# Fitting a minibinder to an AraC family regulator

An arginine projects from a β-strand, offering a positive charge at its tip and a hydrocarbon stem to pack against. Together with a histidine, a loop proline and several more arginines, it shapes our site on the target, an AraC family transcriptional regulator from Burkholderiales.

Here is the target: MPHGTRPIEIEQVQYQPSGESALDLEVFSMSDLRRRVPRAHLQRHHRYDFHMFVHVRRGICRAVVDFSHIECGAGSLLTIRPGQVHRFGPGSRWDANLLLFRPELLQVSQGEERLQMHELIDALPGHLRLDRSTGRFLADTLARLEEECALDAGQPLLNWLLQSELATLVTRLHIFHAEQQPSAGTSSDASERFRLFKRLLDAKVHQWHHVSRYAHAMGCSEKTLTRICSAVAGVGAKAFIASRLALEAKRLLVHTEMPISAIAQRLGFDEATNFTKFFRGIEGCTPSDFRRQFDVSL

And here is the starting minibinder, 85 residues long: GLEDVEIEMEIFPSPNKPEIFVEIYDKETDELLFSLWYDELNPGNDPEESLRRLEELAERVDDPEVLREVRKAIRILRRWIERNR

The two are predicted to dock like this:
């Protein structure tokens, strides 16, 4: 066997609505998905190139998203973003309404608003417990979107309608979430700067491991960046960067057969031993031990 | 005790990577009475607490077939814990 044990297979899923319709958005239930897709495929780890919102109607949705267990009861919202690896638990008694949409649907004719929408979604937590009012708004919006997807209208106009409804939904969810945060009201500037930091991190984490590089690119001090991270994310900048780099490492360890040394090089470590030391410091085990936990178990 | 229940259970028996899912429902009300999903990769997933919860469940279950499956899960998780001390 090349490289010993094989990693868990991840199913890459591109957004492909039901064939002939090229709509950038779909709504359907988890029950519908279970009827369309074999159980074995549903139990695999998946990585989408689209967004998925899971509004739990009944029971308890259990999922692993990027190596964290999430438990969502009825009335809760689970959000899964493009590139996140996720797997729903084996249970069959929960149900949800699923909203799937392409990131391109968030592109409005005004480029600045598109950036805002993308950042508003990125600010949402993976699990959001909704109050009754917000939950009703979400349910009503999903029902409306489902009906509108069936309208006999030209594709450009229909996509514009769906885009407008989605923007309203995302904005409302963000407002609800922001009101639940103790420090959110004081941090309009800090929130904006944190979003810039996240964009840089997403683009540069393979090359930039130190707070100083991000602070320099943002035109602020390391102390300022750390304060921003603490205020918005609850952890300092160094810890935030390290966690993100460790997440990338885990994705490569589990989703590819790359040798440990190749992963280290891909992630910007000069030597595999530095990578191993880094990874052990964060995860408590070596990269090889972590990968071994994911022996093929279909 | 747990009488007149339905069980949904999946056990993924890998000596190196056990995964155990158990949900137990009341047949009449469809109420969820017990739920456990042990997955090695969950940071909040405590294997010894999961084992303790399964052992407590075994003491409450009257149905022989359900008990047999719960005991299987206990054996698998206990072996995993012993191997990874």
């Amino acid at each position: 066997m090349p490289h010993g044990t094989r990693p868990i297979e991840i199913e890459q899923v591109q957004y492909q609505p039901s064939g002939e319709s090229a709509l950038d958005l779909e709504v359907f239930s988890m029950s519908d998905l279970r009827r369309r897709v074999p159980r074995a495929h549903l139990q695999r780890h998946h990585r989408y190139d689209f967004h998925m919102f899971v509004h739990v109607r009944r029971g308890i949705c259990r999922a692993v998203v990027d190596f964290s267990h999430i438990e969502c009861g009825a009335g809760s919202l689970l959000t899964i973003r493009p590139g996140q690896v996720h797997r729903f638990g084996p249970g069959s008694r929960w149900d949800a309404n699923l909203l799937l949409f392409r990131p391109e649907l968030l592109q409005v004719s005004q480029g600045e608003e598109r950036l805002q929408m993308h950042e508003l979604i990125d600010a949402l937590p993976g699990h959001l417990r909704l109050d009754r009012s917000t939950g009703r708004f979400l349910a009503d919006t999903l029902a409306r979107l489902e009906e509108e997807c069936a309208l006999d209208a030209g594709q450009p106009l229909l996509n514009w309608l769906l885009q407008s409804e989605l923007a309203t939904l995302v904005t409302r969810l963000h407002i609800f979430h922001a009101e639940q945060q103790p420090s959110a009201g004081t941090s309009s500037d800090a929130s904006e700067r944190f979003r810039l930091f996240k964009r840089l991190l997403d683009a540069k984490v393979h090359q930039w491991h130190h707070v100083s590089r991000y602070a320099h690119a943002m035109g602020c001090s390391e102390k300022t960046l750390t304060r921003i991270c603490s205020a918005v994310a609850g952890v300092g900048a160094k810890a935030f960067i390290a966690s993100r780099l460790a997440l990338e490492a885990k994705r490569l360890l589990v989703h590819t057969e790359m040798p440990i040394s190749a992963i280290a090089q891909r992630l910007g470590f000069d030597e595999a031993t530095n990578f191993t030391k880094f990874f052990r410091g964060i995860e408590g085990c070596t990269p090889s031990d972590f990968r071994r936990q994911f022996d093929v178990s279909l | 005790g747990l009488e007149d229940v339905e069980i949904e259970m999946e056990i993924f028996p890998s000596p190196n990577k056990p995964e155990i899912f158990v949900e137990i429902y009341d047949k009449e009300t469809d109420e969820l009475l017990f739920s456990l999903w042990y997955d090695e990769l969950n940071p909040g997933n405590d294997p010894e607490e999961s084992l303790r919860r399964l052992e407590e469940l075994a003491e409450r279950v009257d149905d022989p077939e359900v008990l047999r499956e719960v005991r299987k899960a206990i054996r698998i998780l206990r072996r995993w814990i012993e191997r990874n001390r």

All the structures and binding outcomes we discuss are computed estimates, and none has been measured.

Our arginine is target Arg62. It starts out salt-bridged to binder Glu23, hydrogen-bonded to binder Ser35 and resting against binder Trp37. Each round edits the best design so far, which we call the parent sequence.

## Asp39→Asn

Asp39→Asn is predicted to be tolerated. On the binder's third strand, the aspartate only grazes target Val64 and Arg87, and the asparagine still grazes Arg87. The charge seems to contribute little in this pose. We keep the parent sequence.

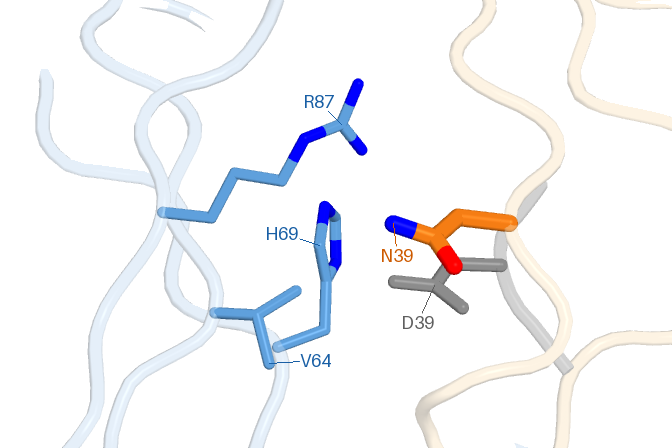
Asp39→Asn, with the old side chain gray, the new one orange, and target Val64, His69 and Arg87 blue. Only one of the repeated predictions is pictured each time, with dashes for its possible hydrogen bonds; the discussion ignores those that don't recur across predictions.

## Phe12→Tyr + Lys72→Phe

Together, Phe12→Tyr + Lys72→Phe are predicted to impair binding. Binder Phe12, on the first strand, brushes target Gln43 and Pro90, while Lys72, on the binder's second helix, has no lasting target contact. The variant cannot be placed reliably, and we cannot divide the blame. Neither swap is kept.

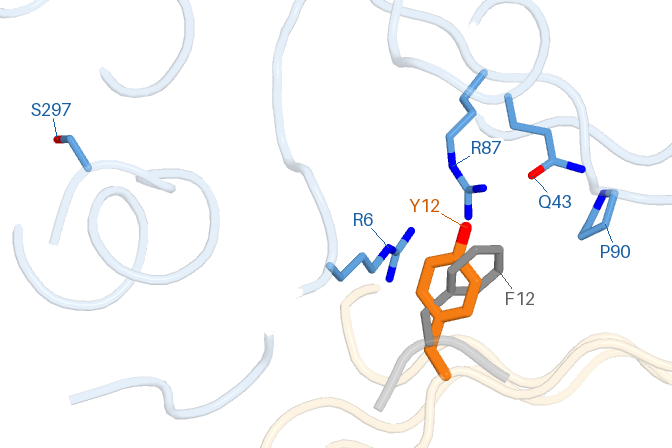
Phe12→Tyr, shown with target Gln43, Arg87 and Pro90.

## Glu8→Asn + Trp37→Tyr

The pair Glu8→Asn + Trp37→Tyr is predicted to be damaging. Glu8, on the binder's first strand, lies against target Gly91 and hydrogen-bonds to Ser92. Trp37, on its third strand, covers target Arg62, Ala63, Val64, His69, Gly89 and Pro90. The variant's pose is uncertain. Either smaller side chain could be responsible, and we discard both.

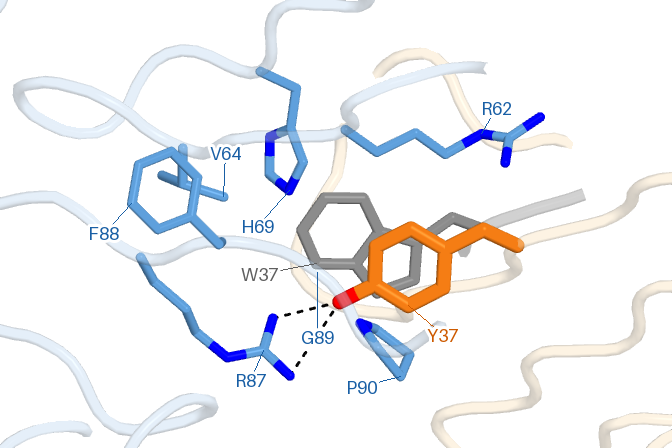
Trp37→Tyr, shown with target Arg62, Val64, His69 and Pro90.

## Trp37→Glu

Trp37→Glu is predicted to impair binding. An acid might seem a natural partner for target Arg62, but it cannot replace the broad indole surface that also meets Val64, His69 and Pro90. No dependable pose emerges, which suggests that this patch needs the packing. Tryptophan stays.

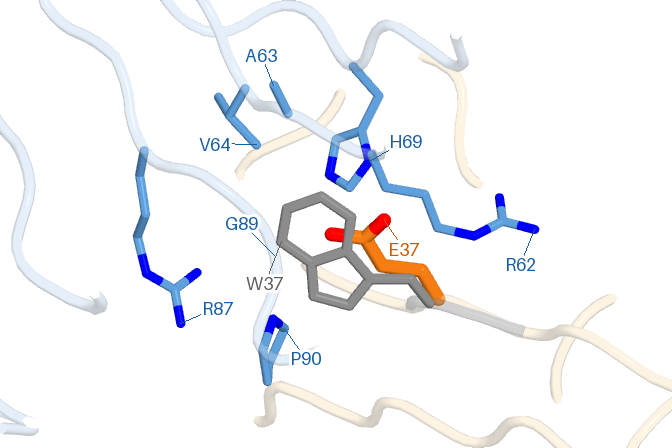
Trp37→Glu laid onto the earlier design's pose, with target Arg62, Val64, His69 and Pro90.

## Pro18→Leu + Gly44→Arg

Pro18→Leu + Gly44→Arg is predicted to improve binding. Neither binder position, 18 on the second strand or 44 in a loop, holds a target contact before or after. The differences lie elsewhere: binder Glu10 gains a hydrogen bond to target Gln43, binder Phe21 reaches target Arg62, and binder Trp37 trades target Gly89 for Glu71. Binder Leu32 leaves target Ile60.

Replacing proline and glycine changes backbone preferences, so the effect may be indirect, though we cannot credit either alone. Both swaps enter the parent sequence.

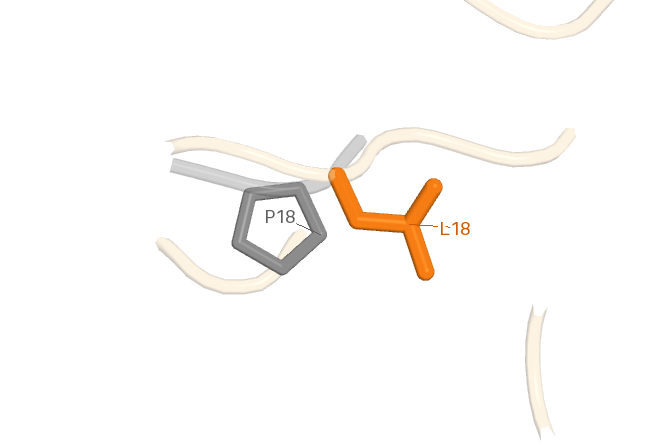
Pro18→Leu, with no target residue near enough to draw.

## Asn42→Ile

Asn42→Ile is predicted to be damaging. This binder loop residue rests on target His69, and isoleucine reaches Val64 as well. But the pose shifts, reversing the contact changes of the previous round. Extra local packing may come at the expense of the wider fit, and we keep asparagine.

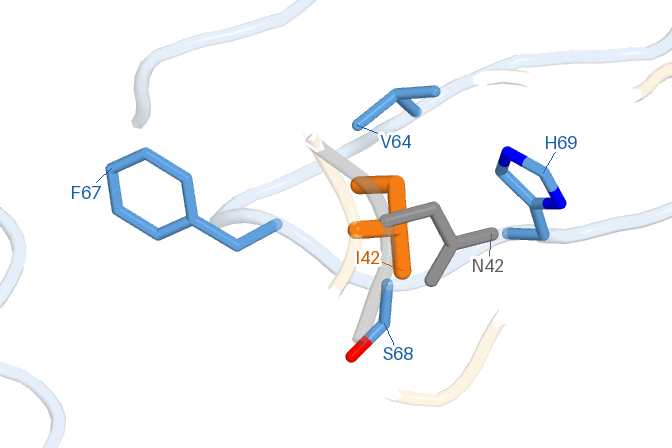
Asn42→Ile, with the old binder laid onto the new pose, beside target Val64, Phe67, Ser68 and His69.

## Lys17→Ser

The swap Lys17→Ser is predicted to be advantageous. In the current parent sequence, this second-strand lysine sits close to target Arg87, positive against positive. Serine is short and neutral, and merely skims target Gln293. The likely benefit is relief from repulsion, and we carry serine forward.

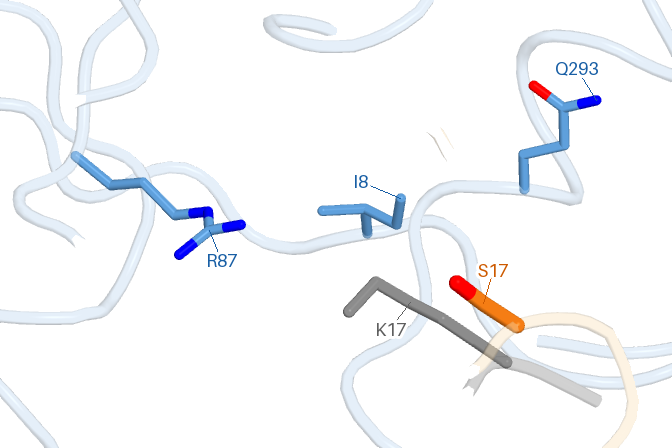
Lys17→Ser, shown with target Ile8, Arg87 and Gln293.

## Phe21→Leu

With Phe21→Leu, binding is predicted to improve. On the binder's second strand, leucine preserves the packing against target Arg62 and Pro90 but gives up Gly91, whose backbone now hydrogen-bonds to binder Glu10. Binder Glu8 gains packing and a salt bridge with target Arg93, losing its contacts with Arg39, Gly91 and the Ser92 backbone.

Perhaps the smaller side chain lets the nearby acids settle more favorably. Leucine joins the parent sequence.

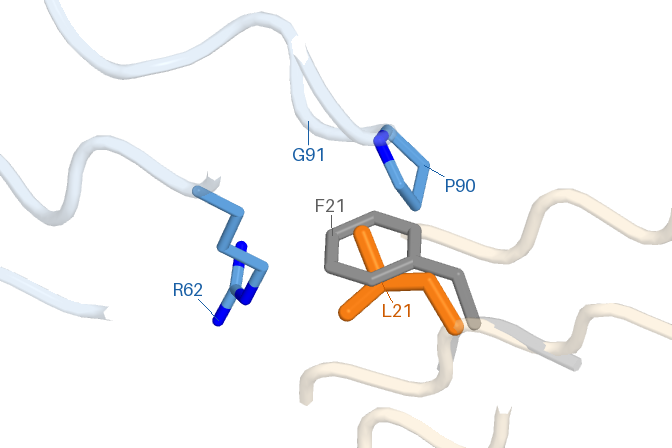
Phe21→Leu, shown with target Arg62, Pro90 and Gly91.

## Glu23→Arg

Glu23→Arg is predicted to impair binding severely. The second-strand glutamate forms a salt bridge with target Arg62, and with its charge reversed the binder finds no convincing placement. We have probably turned an attraction into a repulsion. Glutamate stays.

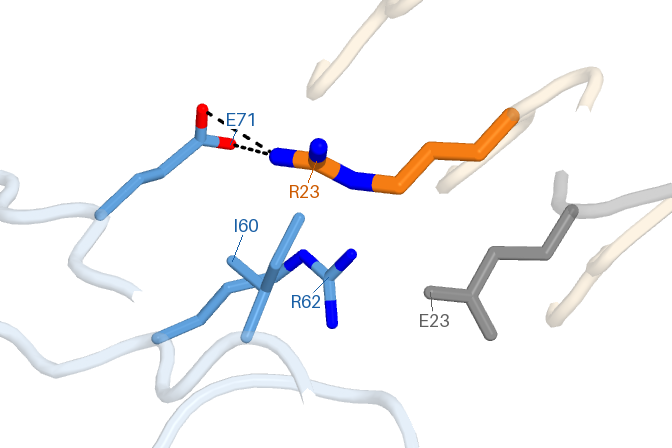
Glu23→Arg, shown with target Ile60, Arg62 and Glu71.

## Ser14→Gln

Ser14→Gln is predicted to be neutral. Serine, on the binder's first strand, has no persistent partner, and the longer glutamine only just reaches target Val296. So light a touch apparently adds little, and the parent sequence stands.

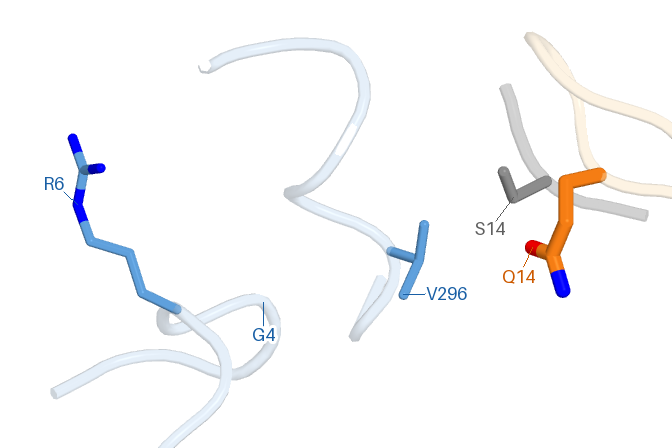
Ser14→Gln, shown with target Gly4, Arg6 and Val296.

## Asp39→Gln

Asp39→Gln is predicted to be damaging. By now binder Asp39 packs against and hydrogen-bonds to target His69, and forms a salt bridge with Arg87. Glutamine keeps the His69 contacts but loses the bridge, and a new hydrogen bond from binder Arg44 to the His69 backbone does not appear to compensate.

Why, then, is asparagine tolerated in the first round? Plausibly because that earlier pose has no salt bridge here to lose. We keep aspartate.

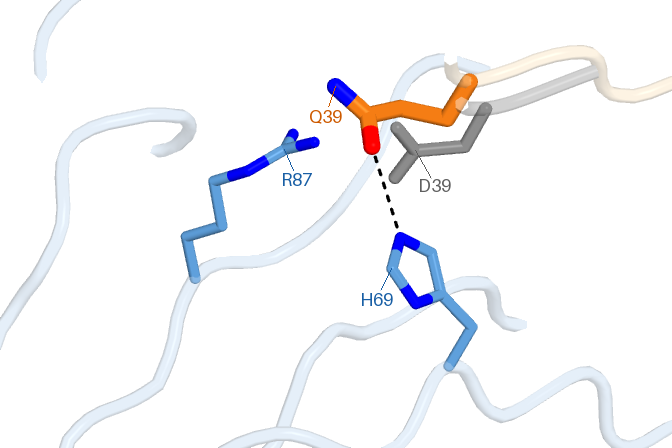
Asp39→Gln, shown with target His69 and Arg87.

## Asn42→Leu

Asn42→Leu is predicted to be highly damaging. Both side chains lie against target His69, so the contacts do not explain the loss. Taken with isoleucine, the result hints that this binder loop prefers a small polar residue to a branched hydrophobic one. Asparagine remains.

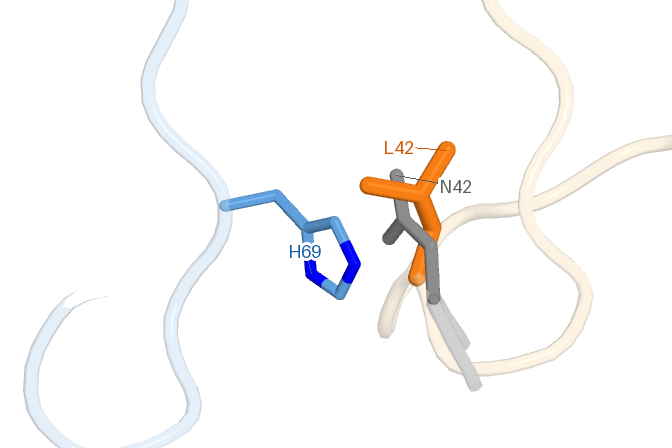
Asn42→Leu, shown with target His69.

## Phe12→Tyr + Glu40→Ser

The combination Phe12→Tyr + Glu40→Ser is predicted to improve binding. Where phenylalanine only brushes target Gln43 and Pro90, tyrosine, with its added hydroxyl, hydrogen-bonds to Arg39 and Gln43 and packs against the latter. Binder loop position 40 has no stable target contact in either form, while binder Asn16 gains packing on target Arg292.

The hydrogen bonds are a tempting explanation, but this round cannot separate the swaps. Both go forward.

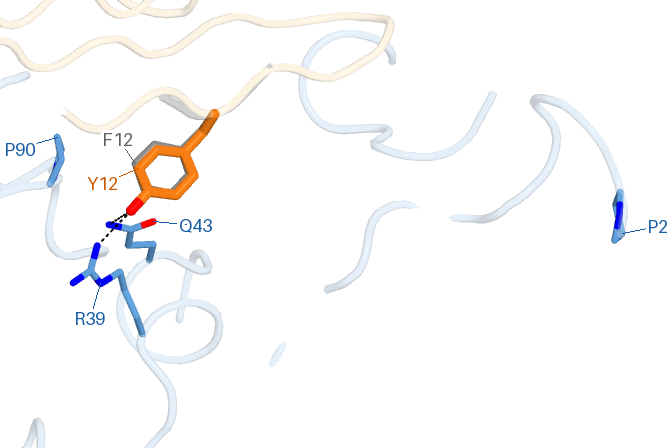
Phe12→Tyr, shown with target Arg39, Gln43 and Pro90.

## Tyr12→Phe

Tyr12→Phe is predicted to be tolerated. The ring still lies against target Gln43, but the hydrogen bonds to Arg39 and Gln43 disappear at little apparent cost. That points toward Glu40→Ser as the source of the previous gain, although no direct contact explains it. The parent sequence retains tyrosine.

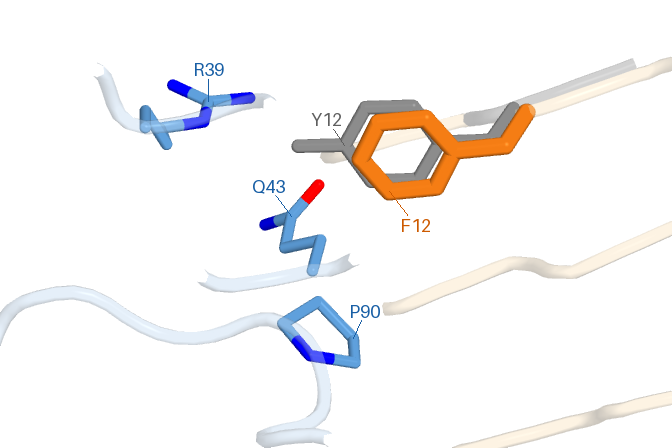
Tyr12→Phe, shown with target Arg39, Gln43 and Pro90.

## What this target wants

The best design carries Phe12→Tyr + Lys17→Ser + Pro18→Leu + Phe21→Leu + Glu40→Ser + Gly44→Arg. It is predicted to bind far better than the start, with a confidently modelled interface.

Here is its sequence: GLEDVEIEMEIYPSPNSLEILVEIYDKETDELLFSLWYDSLNPRNDPEESLRRLEELAERVDDPEVLREVRKAIRILRRWIERNR

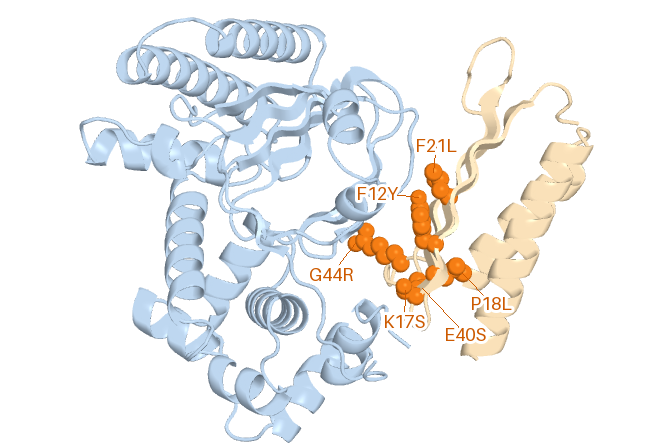
The final complex, with the target pale blue, the binder pale orange and side chains that differ from the start as orange spheres.

The predictions favor binder strands that present acids to the target's arginines: Glu6 and Glu8 to Arg93, Glu10 to Arg39, Glu19 and Asp39 to Arg87, and Glu23 to Arg62. Of these, Glu23 and Asp39 have support from single swaps.

Amid those charges, the predictions favor a broad aromatic at binder position 37, spanning target Arg62, Val64, His69, Glu71 and Pro90, and leucine over phenylalanine at binder position 21. Elsewhere on the binder, they prefer a small neutral residue at 17, asparagine at 42 and probably serine at 40, while either aromatic tried serves at 12. Leu18 and Arg44 help as a pair, apparently indirectly.

They argue against putting positive charge beside target Arg62 or Arg87, neutralizing a salt-bridged Asp39, exchanging the binder's tryptophan for an acid, or placing a branched hydrophobic side chain at binder position 42.